# Fitting a minibinder to condensin complex subunit 1

Our target was condensin complex subunit 1 from Toxocara canis, in a sequence that may represent a single domain. The site was largely helical, with a hydrophobic face bordered by charged residues and a loop.

The target sequence: MRSAVLTAFVEIVLEVYKGNLPEGSHRRARDKLLLCLQDHIVDVNAVVRSRALQLWTRLARCAQIPLAFIHNGLIRDAGCRLLDKSVNVRKNAAVFLATFLEFNPFGPSVYFYVA

The starting minibinder: MFSLAKILFEVMMEDDDPDNLEEELEEARALYELFIEALLKAGLSPEEIDEILEEDVEFLEEIMKENPDDENAQIAAEELIKLIRAFKREVRSR

The predicted pose of the binder on its target:
Amino acid sequence: MRSAVLTAFVEIVLEVYKGNLPEGSHRRARDKLLLCLQDHIVDVNAVVRSRALQLWTRLARCAQIPLAFIHNGLIRDAGCRLLDKSVNVRKNAAVFLATFLEFNPFGPSVYFYVA
Amino acid sequence: MFSLAKILFEVMMEDDDPDNLEEELEEARALYELFIEALLKAGLSPEEIDEILEEDVEFLEEIMKENPDDENAQIAAEELIKLIRAFKREVRSR
Repeated sequence: MRSAVLTAFVEIVLEVYKGNLPEGSHRRARDKLLLCLQDHIVDVNAVVRSRALQLWTRLARCAQIPLAFIHNGLIRDAGCRLLDKSVNVRKNAAVFLATFLEFNPFGPSVYFYVA
Repeated sequence: MFSLAKILFEVMMEDDDPDNLEEELEEARALYELFIEALLKAGLSPEEIDEILEEDVEFLEEIMKENPDDENAQIAAEELIKLIRAFKREVRSR
């Protein structure tokens, strides 16, 4: 049930990115949904951590990650999961980081001074 | 906490302009429609979805109990509860 709710949050975020909803206040809801997803990269439940990284991978492939998330440590949090106790979390962390670098080539290197 | 109600409540409380309430509720309706569609596609039963929506109502009811003197919080929570309960009725009728 918790994983299905996270999946539903990502579907909402993708619809906002597509412009199917009015801009403005939907951007604020989008950003709060993304914060929720980021917070669960370090969830106590490994299934939730693994799923959160899968969903961030999908976002990295389909949408530009807002600068604020690079600033608030998204890449650091995912990097720490490369040493996670769970093999699935380790795998999904590696996939996310590789996907992020492929689809956001100017993200971390351009924003090093602000991270 | 995985609560769409919490997110929407926070968005509504960040906006001090009461003239935006109707627009904010229509935006919340659109987001709840997408939320329910996504839960159905994920394979959740109407009963499981109803339970998730009930948790959202309970969150808002607790906000109202914790903030009895905050008129803006009372209005935002009450209107979101009405919205969510309409969706609960729709889901239960499936």

Every structure and every verdict on binding came from prediction, and none from measurement. Each mutant carried an edit to the binder and was compared with the current lead, the best design up to that point.

## 1. Met1Ser

We began at the binder's N terminus, where Met1 brushed target Cys36 and His40. The predicted effect of Met1Ser was positive, and this mutant became the current lead. Serine only grazed His40, while binder Phe2 gained packing against target Cys36 and binder Leu4 lost target Ile12. The smaller residue may have given Phe2 room to settle.

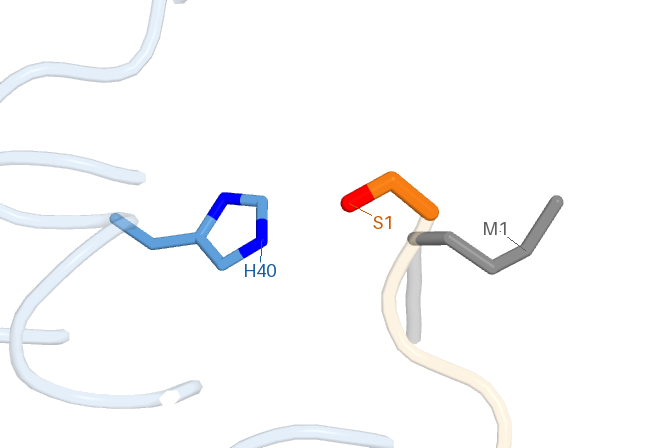
Met1Ser beside target His40, with the old side chain gray, the new one orange and the target's residues blue. Only one of the repeated predictions is pictured each time, with dashes for its possible hydrogen bonds; only those that persist from model to model count as bonds in the text.

## 2. Val11Thr

Val11Thr changed a first-helix valine that rested against target Ser25, Arg28, Ala29 and Lys32. This mutant was a poorer predicted binder and was dropped. Threonine kept only Ser25 and Arg28, and binder Glu10 lost its salt bridge to Lys32. A hydroxyl probably suited this contact less than the methyl it replaced.

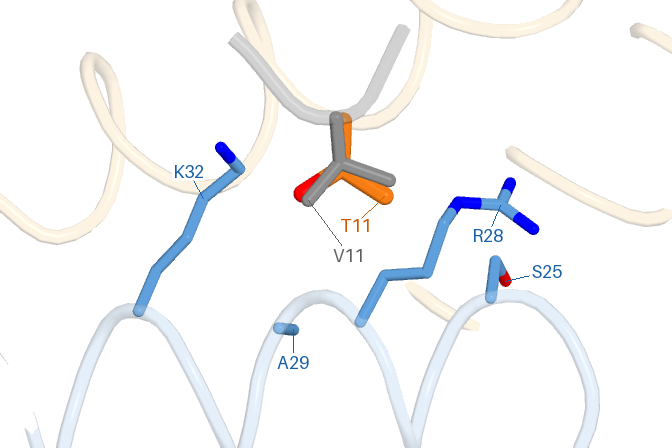
Val11Thr with target Ser25, Arg28, Ala29 and Lys32.

## 3. Glu27Thr

In the binder's second helix, Glu27 hydrogen-bonded to target Ser25 and leaned on His26. Glu27Thr was predicted to be neutral, so glutamate stayed. Threonine hydrogen-bonded to both residues, and binder Leu31 shifted from target His26 to Ile12. The rearranged contacts were apparently an even trade.

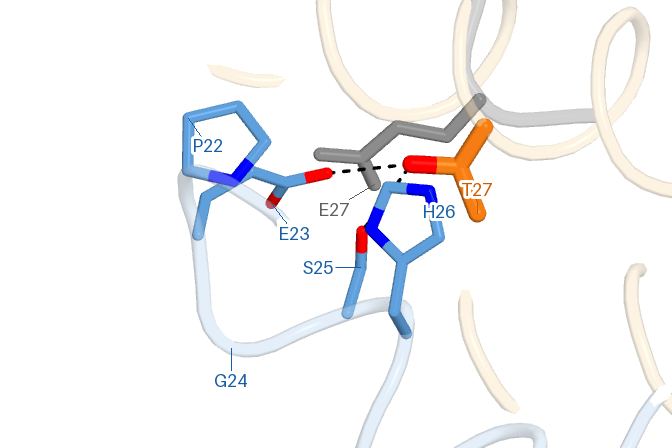
Glu27Thr beside target Pro22 through His26.

## 4. Ile7Asp

Binder Ile7, in the first helix, nestled among target Phe9, Ala29, Lys32 and Leu33. Ile7Asp was predicted to be strongly deleterious and was discarded. Aspartate retained only Lys32, and binder Val11 and Leu31 also lost contacts. The nearby lysine probably could not compensate for putting a charge in a hydrophobic patch.

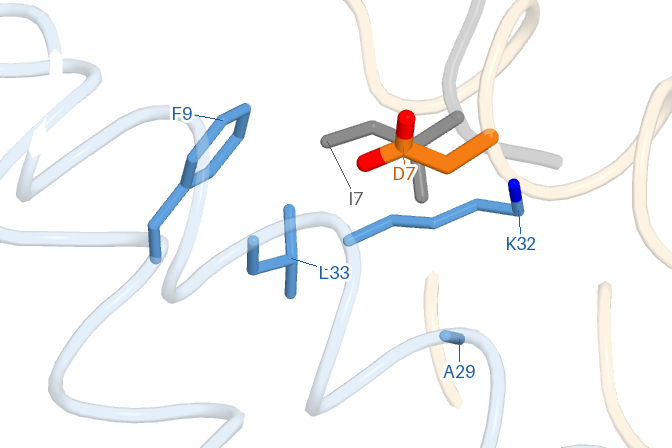
Ile7Asp with target Phe9, Ala29, Lys32 and Leu33.

## 5. Leu39Arg

Leu39Arg replaced a second-helix leucine lying against target Ala4, Val5 and Ala8. The predicted effect was strongly negative, and leucine stayed. The mutant could not be placed reliably on the target, so we could only infer that a long, charged side chain suited this nonpolar surface badly.

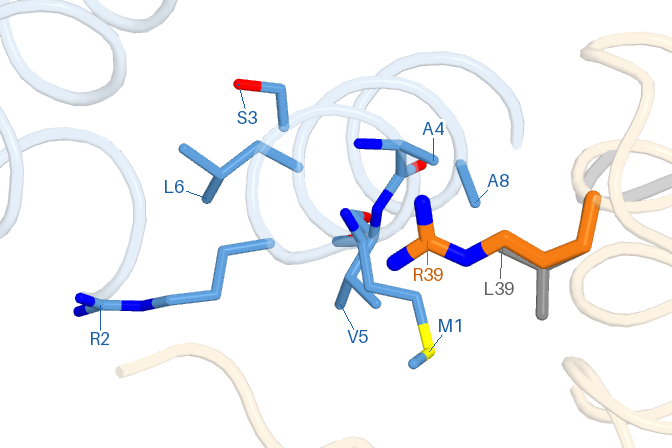
Leu39Arg laid onto the earlier design's pose, near target Ala4, Val5 and Ala8.

## 6. Ile7Trp

Ile7Trp took us back to the isoleucine touching target Phe9, Ala29, Lys32 and Leu33. The mutant was a far poorer predicted binder and was set aside. No dependable binding arrangement emerged. Tryptophan is hydrophobic but bulky, so the edits here together suggested a need for both nonpolar character and moderate size.

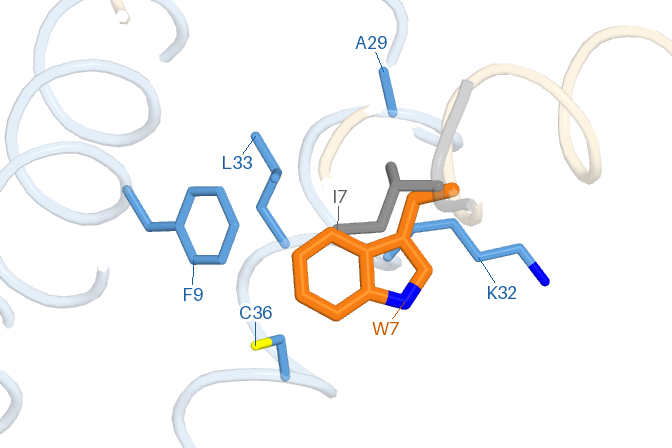
Ile7Trp with target Phe9, Ala29, Lys32, Leu33 and Cys36.

## 7. Phe35Pro

From the binder's second helix, Phe35 spanned target Val5, Ala8, Phe9 and Ile12. Phe35Pro had a strongly negative predicted effect and was rejected. The binder's placement became uncertain. Proline removed the aromatic ring and a backbone hydrogen-bond donor, so lost packing, a disturbed helix or both could have been responsible.

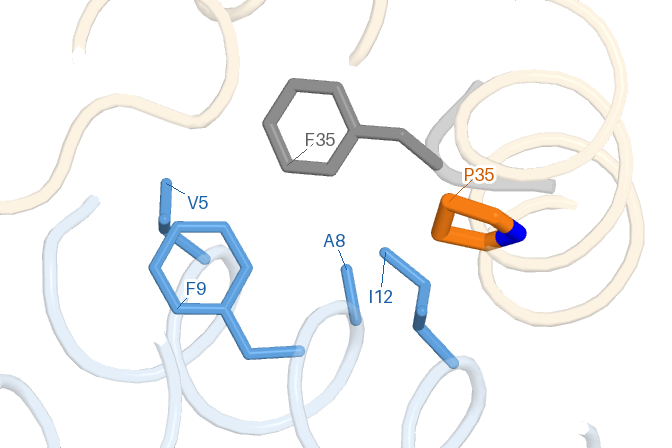
Phe35Pro with target Val5, Ala8, Phe9 and Ile12.

## 8. Glu10Asn

Glu10, on the binder's first helix, lay against target Lys32 and formed a salt bridge with it. Glu10Asn was predicted to be deleterious and was not kept. Asparagine still touched the lysine but lacked the bridge, which suggested that the negative charge mattered.

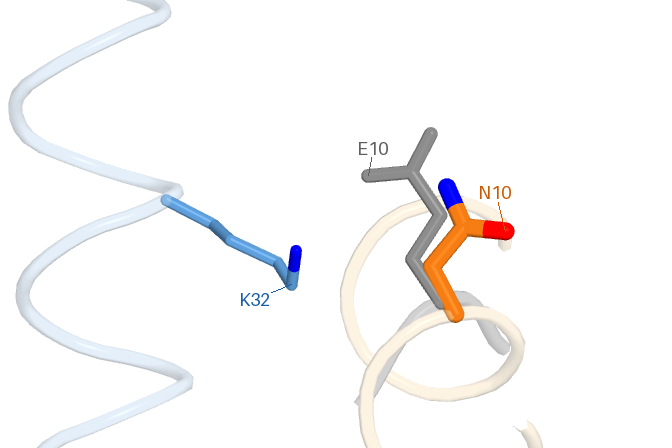
Glu10Asn beside target Lys32.

## 9. Leu39Tyr

With Leu39Tyr we revisited the leucine covering target Ala4, Val5 and Ala8. The result was a far poorer predicted binder, and the current lead stood. There was no trustworthy pose to inspect. Like arginine, tyrosine is larger and more polar than leucine, and may not have fitted between closely packed helices.

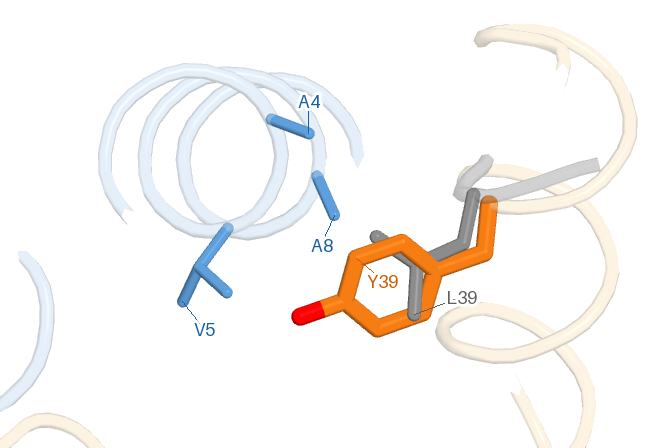
Leu39Tyr with target Ala4, Val5 and Ala8.

## 10. Leu34Phe

Binder Leu34 reached from the second helix to target Glu15 and Leu21. For Leu34Phe the predicted effect was negative, so leucine remained. The ring met target Glu11, Ile12 and Glu15 but left Leu21, and binder Leu39 lost target Val5. The extra bulk perhaps disturbed packing further along the helix.

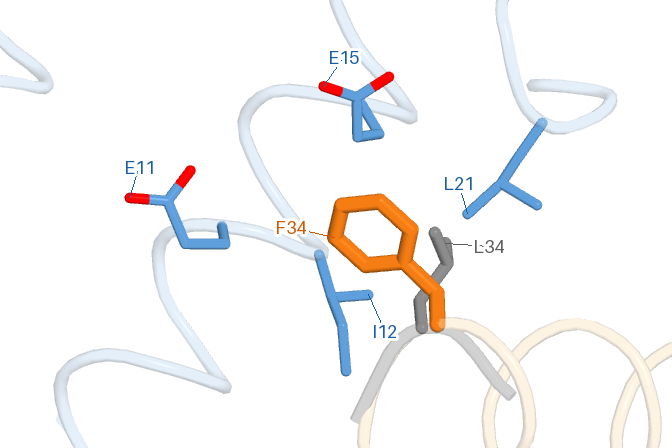
Leu34Phe with target Glu11, Ile12, Glu15 and Leu21.

## 11. Ala42Gln

Near the end of the binder's second helix, Ala42 made only glancing contact with target Ala4. Ala42Gln was predicted to be beneficial and joined Met1Ser in the current lead. Glutamine packed against target Ala4 and Thr7 and hydrogen-bonded to the Ala4 backbone, so its reach and amide group likely helped. Elsewhere, binder Leu4 regained target Ile12, while binder Leu39 lost target Val5.

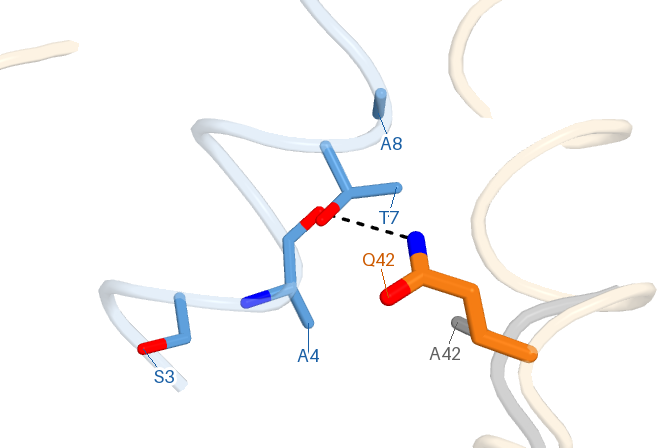
Ala42Gln with target Ser3, Ala4, Thr7 and Ala8.

## 12. Leu4Gln

Leu4Gln altered the first-helix leucine that now sat against target Ile12. Its predicted effect was strongly negative, and it was dropped. Glutamine merely skimmed target Phe9 and Ile12, whose hydrophobic side chains presumably offered the amide nothing in return for shedding water.

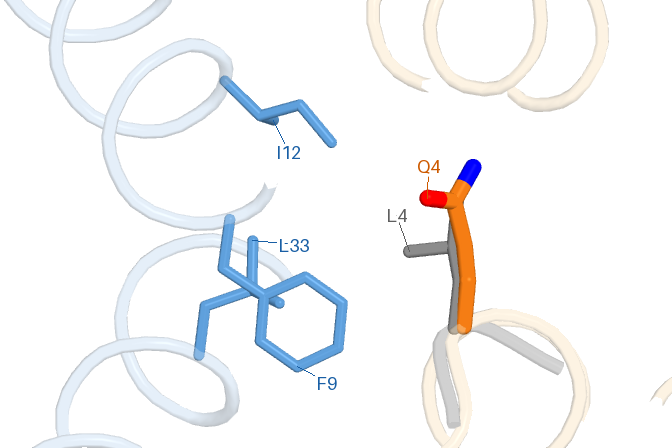
Leu4Gln with target Phe9, Ile12 and Leu33.

## 13. Gln42Arg

Gln42Arg replaced the new glutamine, which touched target Ala4 and Thr7 and bonded to the Ala4 backbone. This was a far poorer predicted binder, so glutamine stayed. Arginine kept Thr7, lost the hydrogen bond and came near target Arg51, while binder Leu4 and Ile52 lost packing. Charge repulsion and the missing bond may both have contributed.

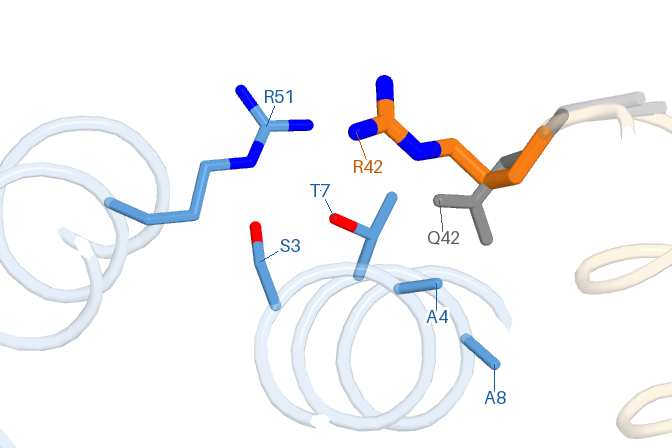
Gln42Arg with target Ala4, Thr7 and Arg51.

## 14. Leu31Phe

In the binder's second helix, Leu31 rested on target His26. Leu31Phe gave a better predicted binder, which became the current lead. The ring instead engaged target Ile12, Val16, Leu21 and Ala29, probably filling a hydrophobic hollow more fully. Binder Leu4 gained target Phe9 and binder Ala30 gained target Pro22, although binder Val11 lost target Ser25.

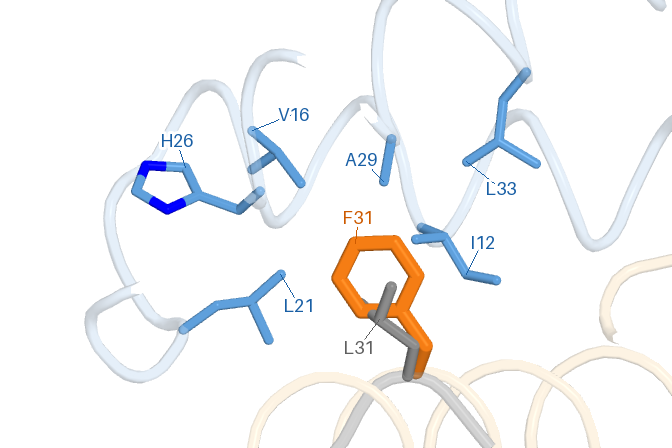
Leu31Phe with target Ile12, Val16, Leu21, His26 and Ala29.

## 15. Met12Ile

Binder Met12, in the first helix, had no consistent contact with the target. The predicted effect of Met12Ile was neutral, and methionine was retained. Isoleucine found no lasting partner either, which may explain the tolerance, even though binder Ala30 lost target Pro22.

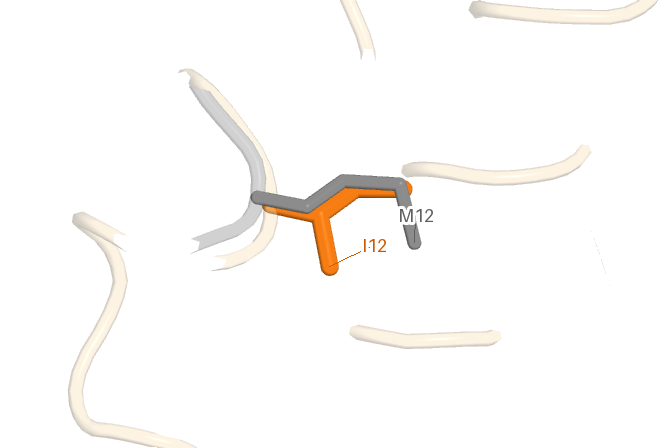
Met12Ile, with no target residue near enough to be drawn.

## 16. Phe35Trp

Phe35Trp changed the ring lying across target Val5, Ala8, Phe9 and Ile12. It was predicted to be strongly deleterious and was discarded. Tryptophan kept those partners, but binder Phe2 lost target Arg2, Leu6 and His40 while gaining Leu33. The larger ring may have dislodged a neighbouring part of the interface.

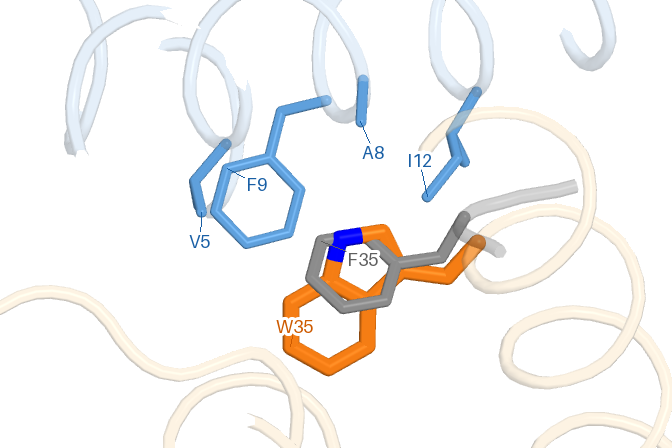
Phe35Trp with target Val5, Ala8, Phe9 and Ile12.

## 17. Glu27Gln

Binder Glu27 now touched target Ser25 and His26 and hydrogen-bonded to the His26 backbone. Glu27Gln gave a comparable predicted binder and was not adopted. Glutamine touched and hydrogen-bonded to His26, while binder Leu34 lost target Leu21. As with threonine, the charge here seemed dispensable.

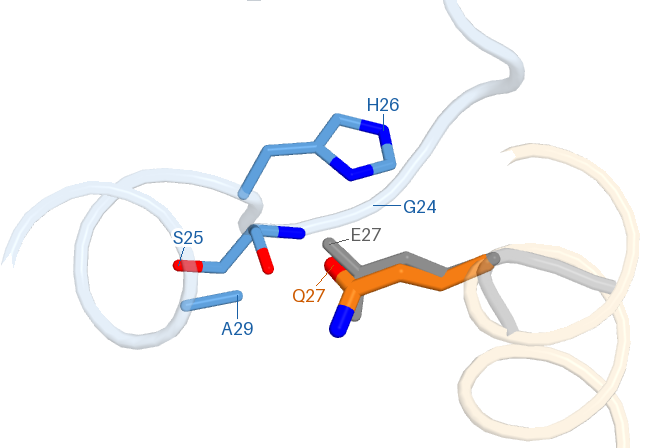
Glu27Gln with target Gly24, Ser25, His26 and Ala29.

## The final design and its lessons

The best design combined Met1Ser, Leu31Phe and Ala42Gln, and was a far better predicted binder than the start, with a confidently modelled interface.

Its sequence: SFSLAKILFEVMMEDDDPDNLEEELEEARAFYELFIEALLKQGLSPEEIDEILEEDVEFLEEIMKENPDDENAQIAAEELIKLIRAFKREVRSR

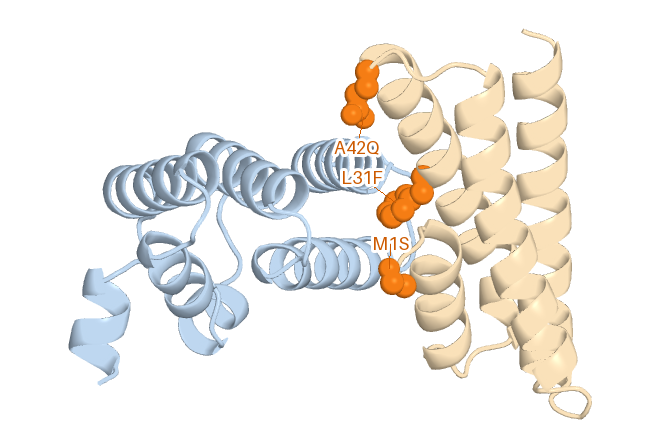
The final complex, with the target pale blue, the binder pale orange and the side chains from Met1Ser, Leu31Phe and Ala42Gln as orange spheres.

So what did this target want? The predictions favored a hydrophobic core of well-matched sizes: binder Phe31 in the hollow by target Ile12 and Val16, binder Phe35 and Leu39 along the target's first helix, and binder Leu4 and Ile7 around target Phe9. On the binder they also preferred valine at 11, leucine at 34 and a small serine beside Phe2.

Around that core, they favored an acidic side chain at binder position 10, facing target Lys32, and a neutral amide at 42 that could reach the target's backbone. Binder position 27 accepted other polar residues. The things to avoid in the binder were added polarity at 4, 7, 11 or 39, larger rings at 7, 34, 35 or 39, proline at 35, and a positive charge near target Arg51.